# Fitting a two-helix binder to a DUF6950 protein

A phenylalanine sits beside a leucine on a loop of our target, a DUF6950 domain-containing protein from Comamonadaceae. From this greasy pair, the binding site stretches past a proline and across a strand to a helix.

The target sequence is: MPARLPDWELRLAGLIAQRLPVPFSWGDNDCVLFAADCVAALHGGDPAGAWRGQWHDESTAIRALARQGGLQAAVQAHAAAMGWPEVPPLFAQRGDLVLHRRDGADALAVCTGPALAAPSEGGLLFFGLDHGVVAWRV

The starting binder, 68 residues long, is: MTIEEQLRFLMEAFAEQKKMFRRVLKKNPHLSREERREMTREFRKKMRADMKALLELLAAMARERAKQ

Predicted structure:
């Protein structure tokens, strides 16, 4: 597993702070692409770049993820290819990815430390680890 | 969904994680004393890292506000 950049803490905190007011948008600032942006802040380059350009609205996102077996399967396959080991969600650390499942809907979130973050209509939303299904050390 | 409400949630998240950890220990009564001790050590380490993460995020938020 490749090491994070020496200044990854500052880069991640800066990105989160900049995204606080930015609303959700499919294909730009959705839960998957926000996660990809956070991974890029941690490592440089774009290790989750394959996730970009796959959809532009809700219906195309649903179809793209369904072709990959759903969000969990898609992230699992990419994590395996990248060497990102699974960790229990309660032990997720800052920068780790967490699959969150609530009301039958899956979402990818980024651990900010004590909470998870993902885009919402009103900007970046923070929420607890209690509905986490699986997390990956990235 | 205000920024203030989100920040309050972040500040209170530590208590919720402690409750979740206690439930994990309760649901696994067959863990050895040494296994429970090791898990508690790792959880405390995670909690300290979370506090550092929160403080650094608050600093970044202050810097971002100062630009605007």
């Amino acid at each position: 597993m490749p090491a994070r950049l020496p200044d990854w803490e500052l880069r991640l905190a800066g990105l989160i702070a900049q995204r606080l007011p930015v609303p959700f948008s499919w294909g730009d600032n959705d839960c998957v692409l926000f996660a990809a942006d956070c991974v890029a802040a941690l490592h440089g380059g774009d290790p989750a770049g394959a996730w970009r350009g796959q959809w532009h609205d809700e219906s195309t996102a649903i179809r793209a993820l369904a072709r990959q077996g759903g969000l969990q399967a898609a992230v699992q396959a990419h994590a395996a290819a990248m060497g990102w080991p699974e960790v229990p969600p309660l032990f997720a650390q800052r920068g780790d990815l967490v699959l969150h499942r609530r009301d039958g809907a899956d979402a990818l979130a980024v651990c900010t430390g004590p909470a998870l973050a993902a885009p919402s209509e009103g900007g970046l939303l923070f929420f607890g680890l209690d509905h986490g299904v699986v997390a990956w050390r990235v | 969904m205000t920024i203030e409400e989100q920040l309050r949630f972040l500040m209170e998240a530590f208590a919720e994680q402690k409750k979740m950890f206690r439930r994990v220990l309760k649901k696994n009564p067959h863990l050895s004393r040494e296994e429970r001790r090791e898990m508690t050590r790792e959880f405390r380490k995670k909690m300290r890292a979370d506090m550092k993460a929160l403080l650094e995020l608050l600093a970044a938020m202050a810097r971002e506000r100062a630009k605007q």

Every structure and outcome here is computed, and no binding has been measured. Each candidate makes substitutions in the best design so far, the baseline, and is compared with it.

## The loops and the strand

How is binding affected by the binder substitutions Q17->R and E64->Q? Negatively, the prediction says. Binder Q17 hydrogen-bonds to the backbone of target P114, whereas arginine bonds to neighbouring G113. Binder Q64 keeps its contact with target A17 but lets go of Q18. Either substitution could be responsible, and neither is kept.

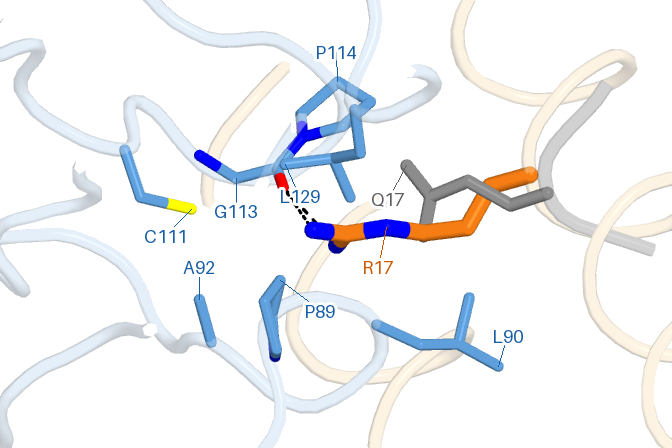
Q17->R, with the old side chain gray, the new one orange, and target residues including L90, G113 and P114 blue. These views use one predicted model apiece and draw its polar contacts as dashes; some don't hold up in repeat predictions, and the text doesn't count them.

Should we expect Q6->E to leave binding intact, or change it? The model leaves it about intact. Glutamine rests against target F126, while the similarly sized glutamate only grazes F126 and L20. The baseline stays, as it does after any tie.

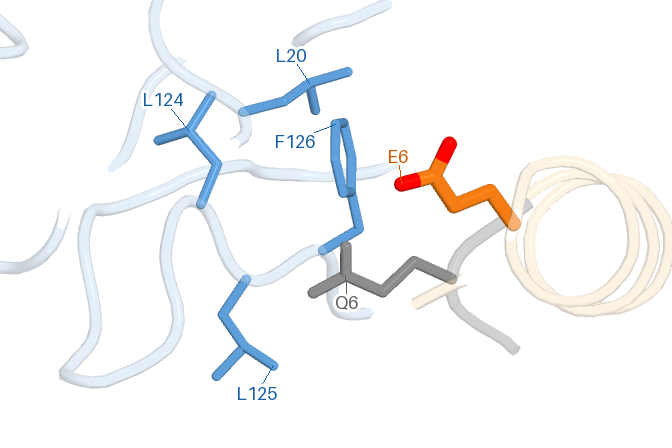
Q6->E beside target L20, L124 and F126.

What verdict describes the predicted effect of Q17->R with M20->F? Decline. The arginine bonds to the target backbone at L90, A92 and G113, while binder K46 loses its bond to A92 and lies near the like-charged target R137. Phenylalanine keeps methionine's contact with target L90 but misses L129 and D130. Competition for the backbone or thinner packing might explain the drop.

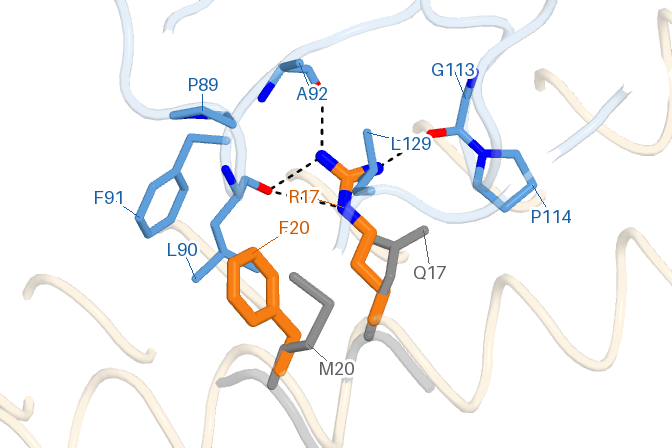
Q17->R and M20->F near target L90, A92, G113 and L129.

## Around the target's R94 and F91

Is A13->R with E56->Y positive, negative or null for affinity? Strongly negative, by prediction. Tyrosine trades a salt bridge with target R94 for contacts with target E9 and L10, and binder K52 also pairs with E9. Arginine touches target P114, as alanine did. The larger side chains may fit poorly, though the contacts alone do not explain so large a loss.

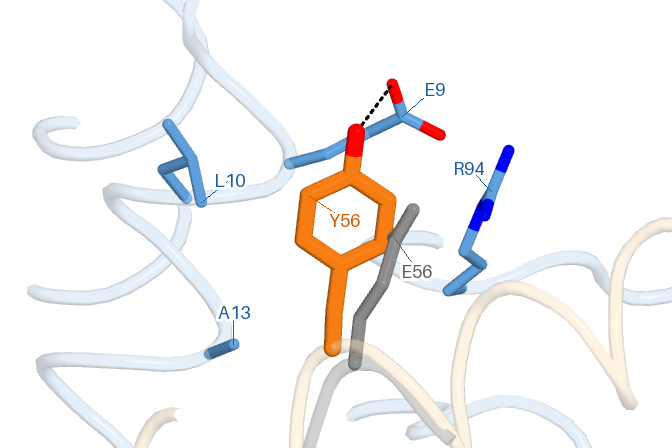
E56->Y among target E9, L10, A13 and R94.

How does E56->S alter the way the binder recognises the target? Predicted recognition improves. Serine gives up the salt bridge and merely brushes target E9, A13 and R94. Elsewhere, binder L54 settles against target P114, and binder Q17 loses its hydrogen bond there. A smaller residue may let the helix seat differently. E56->S joins the baseline.

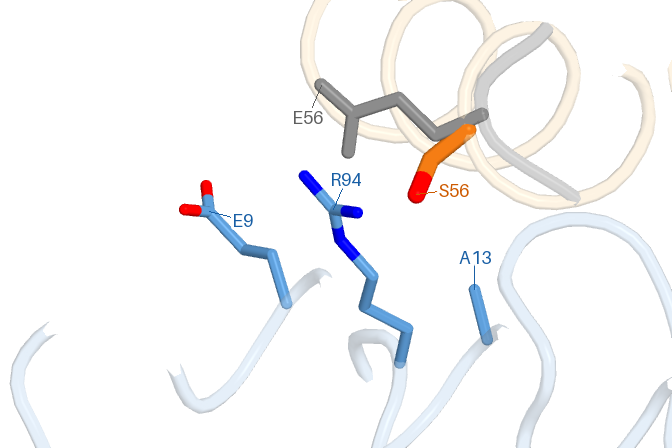
E56->S facing target E9, A13 and R94.

Does E42->M gain or lose affinity against this new baseline? Neither; computed affinity is conserved. Glutamate and methionine both lie against target F91, so a greasier side chain seems to add little.

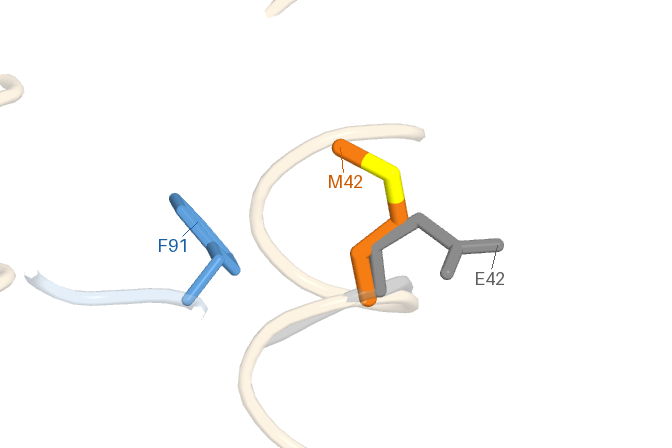
E42->M next to target F91.

## The hydrophobic patches

What do F9->I and L57->F together do to binding? They weaken it sharply in the model. Isoleucine still meets target F126 but no longer reaches F127, and the new phenylalanine touches target I16, as leucine did. Binder L54 also leaves target P114. Altered shape may disturb the packing, but the two effects cannot be separated.

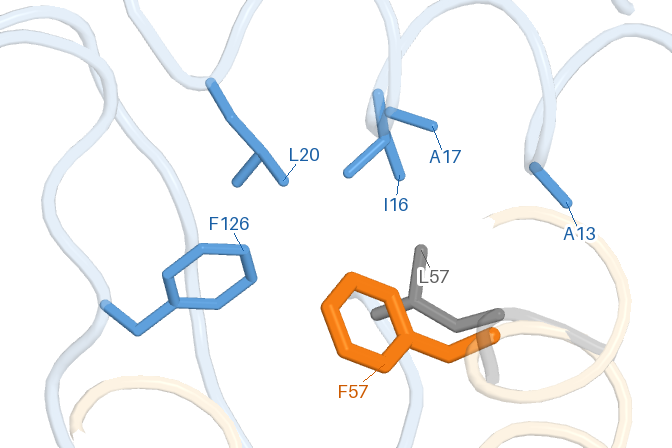
L57->F near target I16, L20 and F126.

Should we expect F9->Q with M20->Y to change binding? Yes, for the better, according to the prediction. Glutamine loses target F127 but hydrogen-bonds to the backbone of F126, a natural job for an amide beside a strand. Tyrosine preserves methionine's contacts with target L90, L129 and D130.

Meanwhile, binder R23 forms a salt bridge with target D130 and binder M1 reaches target G122, although some packing elsewhere is lost. Neither substitution can take sole credit, and both enter the baseline.

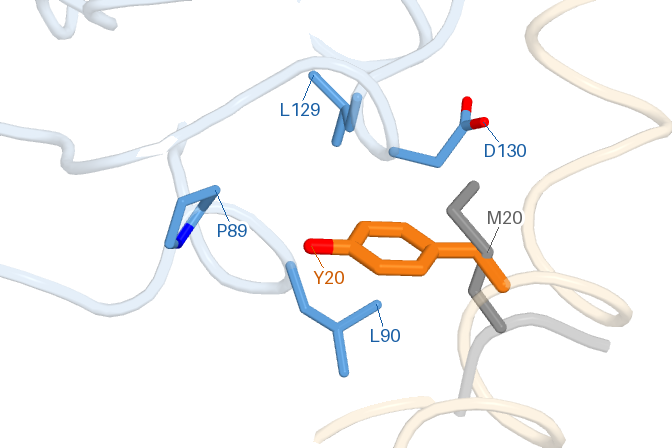
M20->Y beside target L90, L129 and D130.

What is the modelled consequence of F14->A? None. Alanine still touches target P114, and binder A13 picks up target F127, suggesting that the ring is dispensable. The baseline keeps F14.

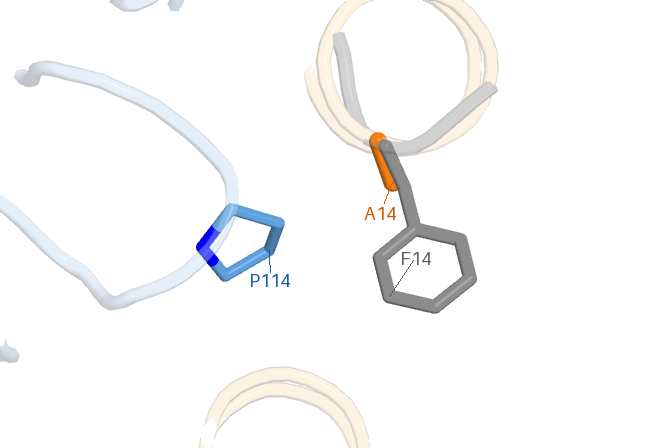
F14->A next to target P114.

How does M39->F rate for predicted affinity? Null, most likely. Methionine only skims target F91, whereas phenylalanine lies against both L90 and F91. Binder K46 loses its contact with L90, so the packing may simply be redistributed.

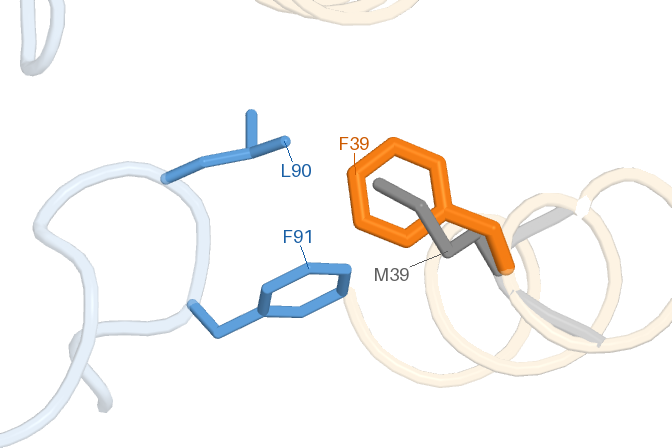
M39->F alongside target L90 and F91.

## The loop backbone and the target helix

How does K46->L alter recognition? It becomes much worse in the prediction. Lysine lays its carbon chain along target L90 and F91 and hydrogen-bonds to the backbone of A92 and G113. Leucine touches target F91 and Q93, but its side chain cannot make those bonds. The binder shifts, and its M1 leaves target G122 and L125, suggesting that lysine anchors the whole arrangement.

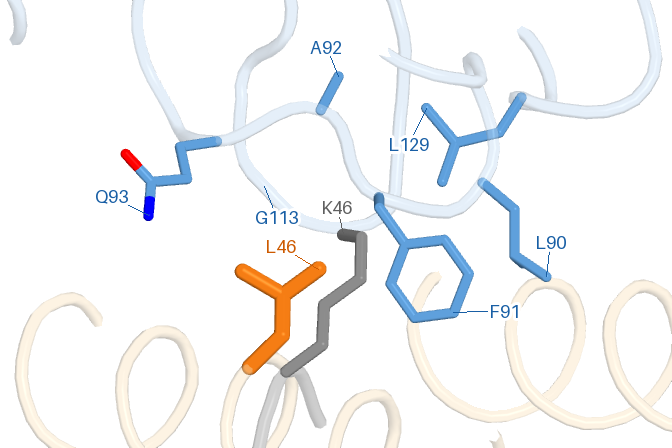
K46->L among target F91, A92, Q93 and G113.

Does S56->E with E64->Q gain or lose affinity? Neither; predicted affinity holds. The salt bridge to target R94 returns, while binder Q64 loses target Q18 and binder Q17 loses target P114. Serine's earlier advantage may therefore depend on the rest of the sequence. It stays in the baseline.

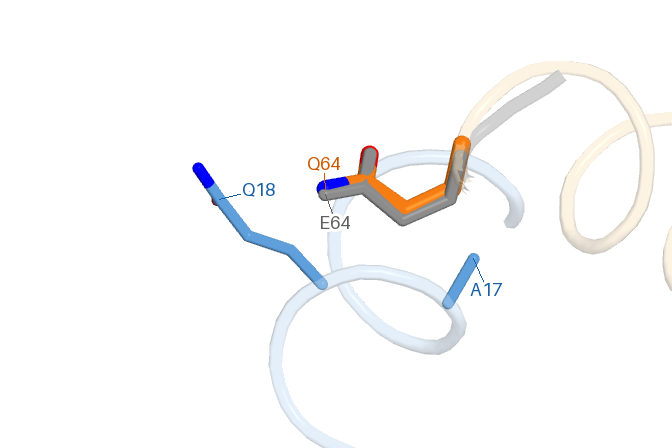
E64->Q beside target A17 and Q18.

How is binding affected by F14->A with E64->Q? It isn't, really, in the model. Alanine maintains contact with target P114, and glutamine again keeps target A17 without Q18. That last contact appears to matter little here.

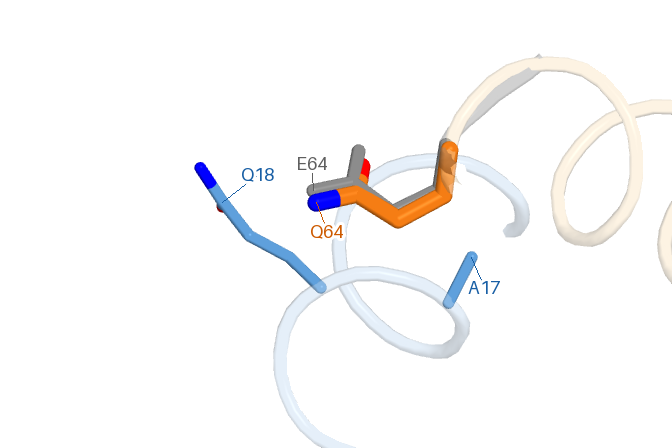
E64->Q with target A17 and Q18 in view.

## Along the first helix and across to the second

Should we expect Q6->Y to leave binding intact? No, the predicted change is greatly for the worse. In this baseline, binder Q6 hydrogen-bonds to the backbone of target L20 and L124. Tyrosine keeps the L20 bond but loses the other, and binder M1 comes away from target G122 and L125. The ring may be too bulky for this end of the helix to sit close.

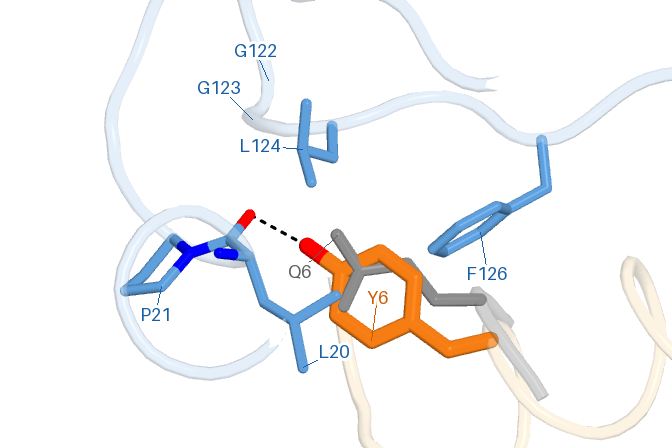
Q6->Y near target L20, G122, L124 and F126.

What verdict sums up the computed effect of Q17->R alone? None. Glutamine now simply rests on target P114, and arginine makes glancing contact with that residue and its surroundings. The earlier losses involving this arginine came with other substitutions and a different baseline, so they cannot be pinned on it alone.

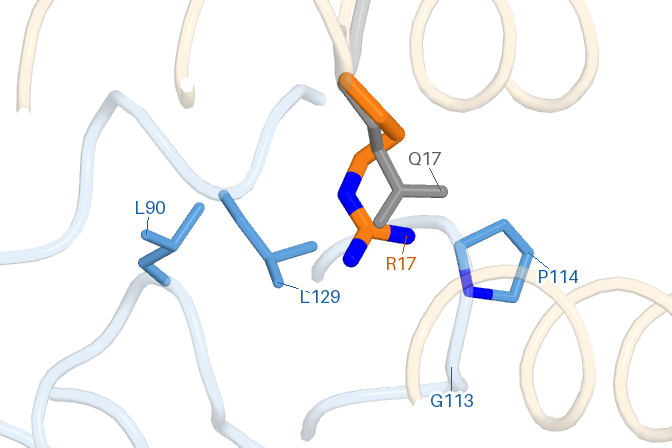
Q17->R among target L90, G113, P114 and L129.

Is M1->Y with Q9->M positive, negative or null for affinity? Null is the prediction. Binder residue 1 bonds to target G122 backbone to backbone, which tyrosine can do too. Methionine at binder position 9 forfeits the hydrogen bond to target F126 but nestles against L125 and F126, perhaps an even trade.

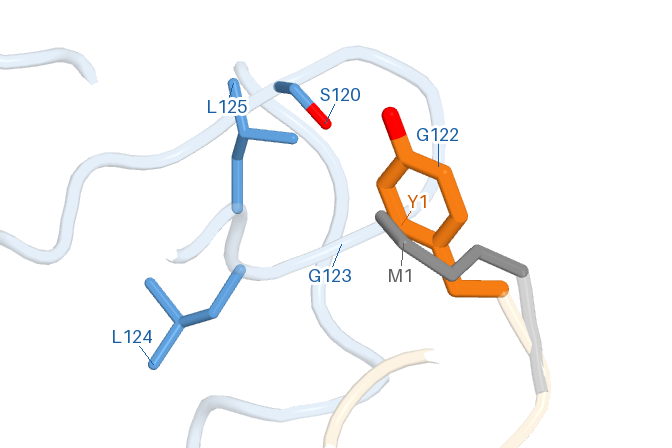
M1->Y beside target G122, G123 and L125.

How does M11->A alter recognition? Modelled recognition is unchanged. Neither side chain makes lasting contact with the target, which probably explains the tie.

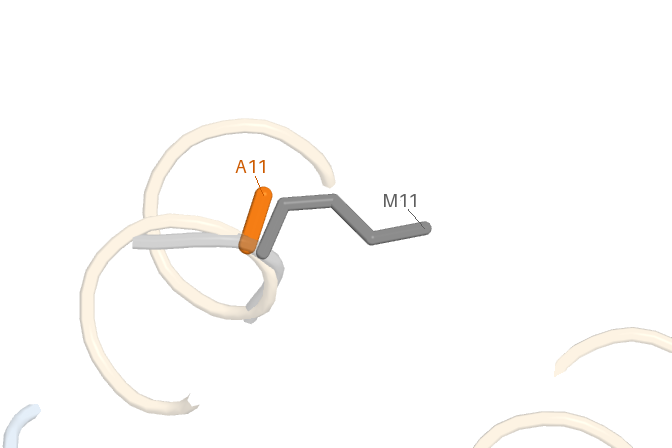
M11->A, with no target residue close enough to draw.

Does K46->Y with E64->D gain or lose affinity? It loses a great deal of predicted affinity. Like leucine, tyrosine touches target F91 and Q93 without bonding to A92 or G113, while the shorter aspartate hardly reaches target A17. The parallel with K46->L points to the missing lysine, though aspartate may contribute.

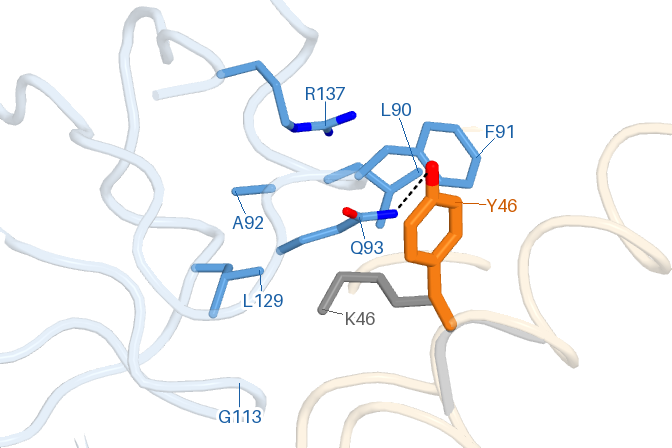
K46->Y among target F91, A92, Q93 and G113.

## What this surface asks of a binder

The best design carries F9->Q, M20->Y and E56->S. It is predicted to bind far better than the starting design, and its interface is modelled with confidence.

Its sequence is: MTIEEQLRQLMEAFAEQKKYFRRVLKKNPHLSREERREMTREFRKKMRADMKALLSLLAAMARERAKQ

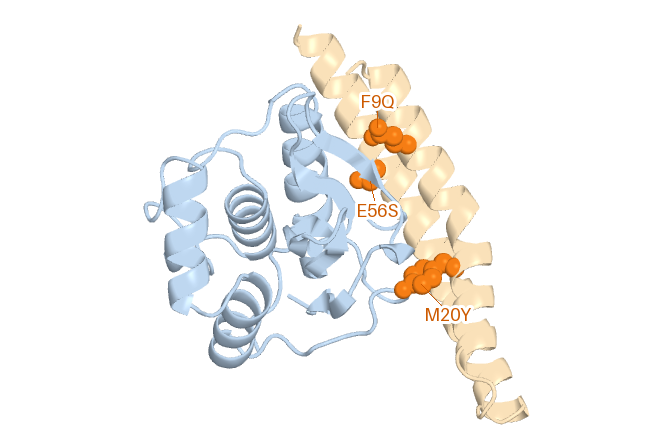
The final complex, with the target pale blue, the binder pale orange and the substituted side chains as orange spheres.

The predictions most clearly favor side chains that hydrogen-bond to the target's backbone. Binder position 46 wants lysine, long enough to lie along target L90 and F91 and still reach A92 and G113. Binder position 6 suits glutamine, which links target L20 and L124, although glutamate is tolerated in the starting design.

Around these anchors, the predictions favor binder Q9 and Y20 as a pair, facing target F126 and the L90 and L129 patch respectively. Serine suits binder position 56, where a salt bridge appears optional. Binder positions 11 and 14 accept alanine, and changing 39 to phenylalanine or 42 to methionine brings no predicted gain.

The substitutions to avoid are leucine or tyrosine at binder position 46, tyrosine at 6, and the pairs A13->R with E56->Y and F9->I with L57->F. In these models, a bigger or greasier side chain is a poor exchange for the backbone hydrogen bonds made by binder Q6 and K46.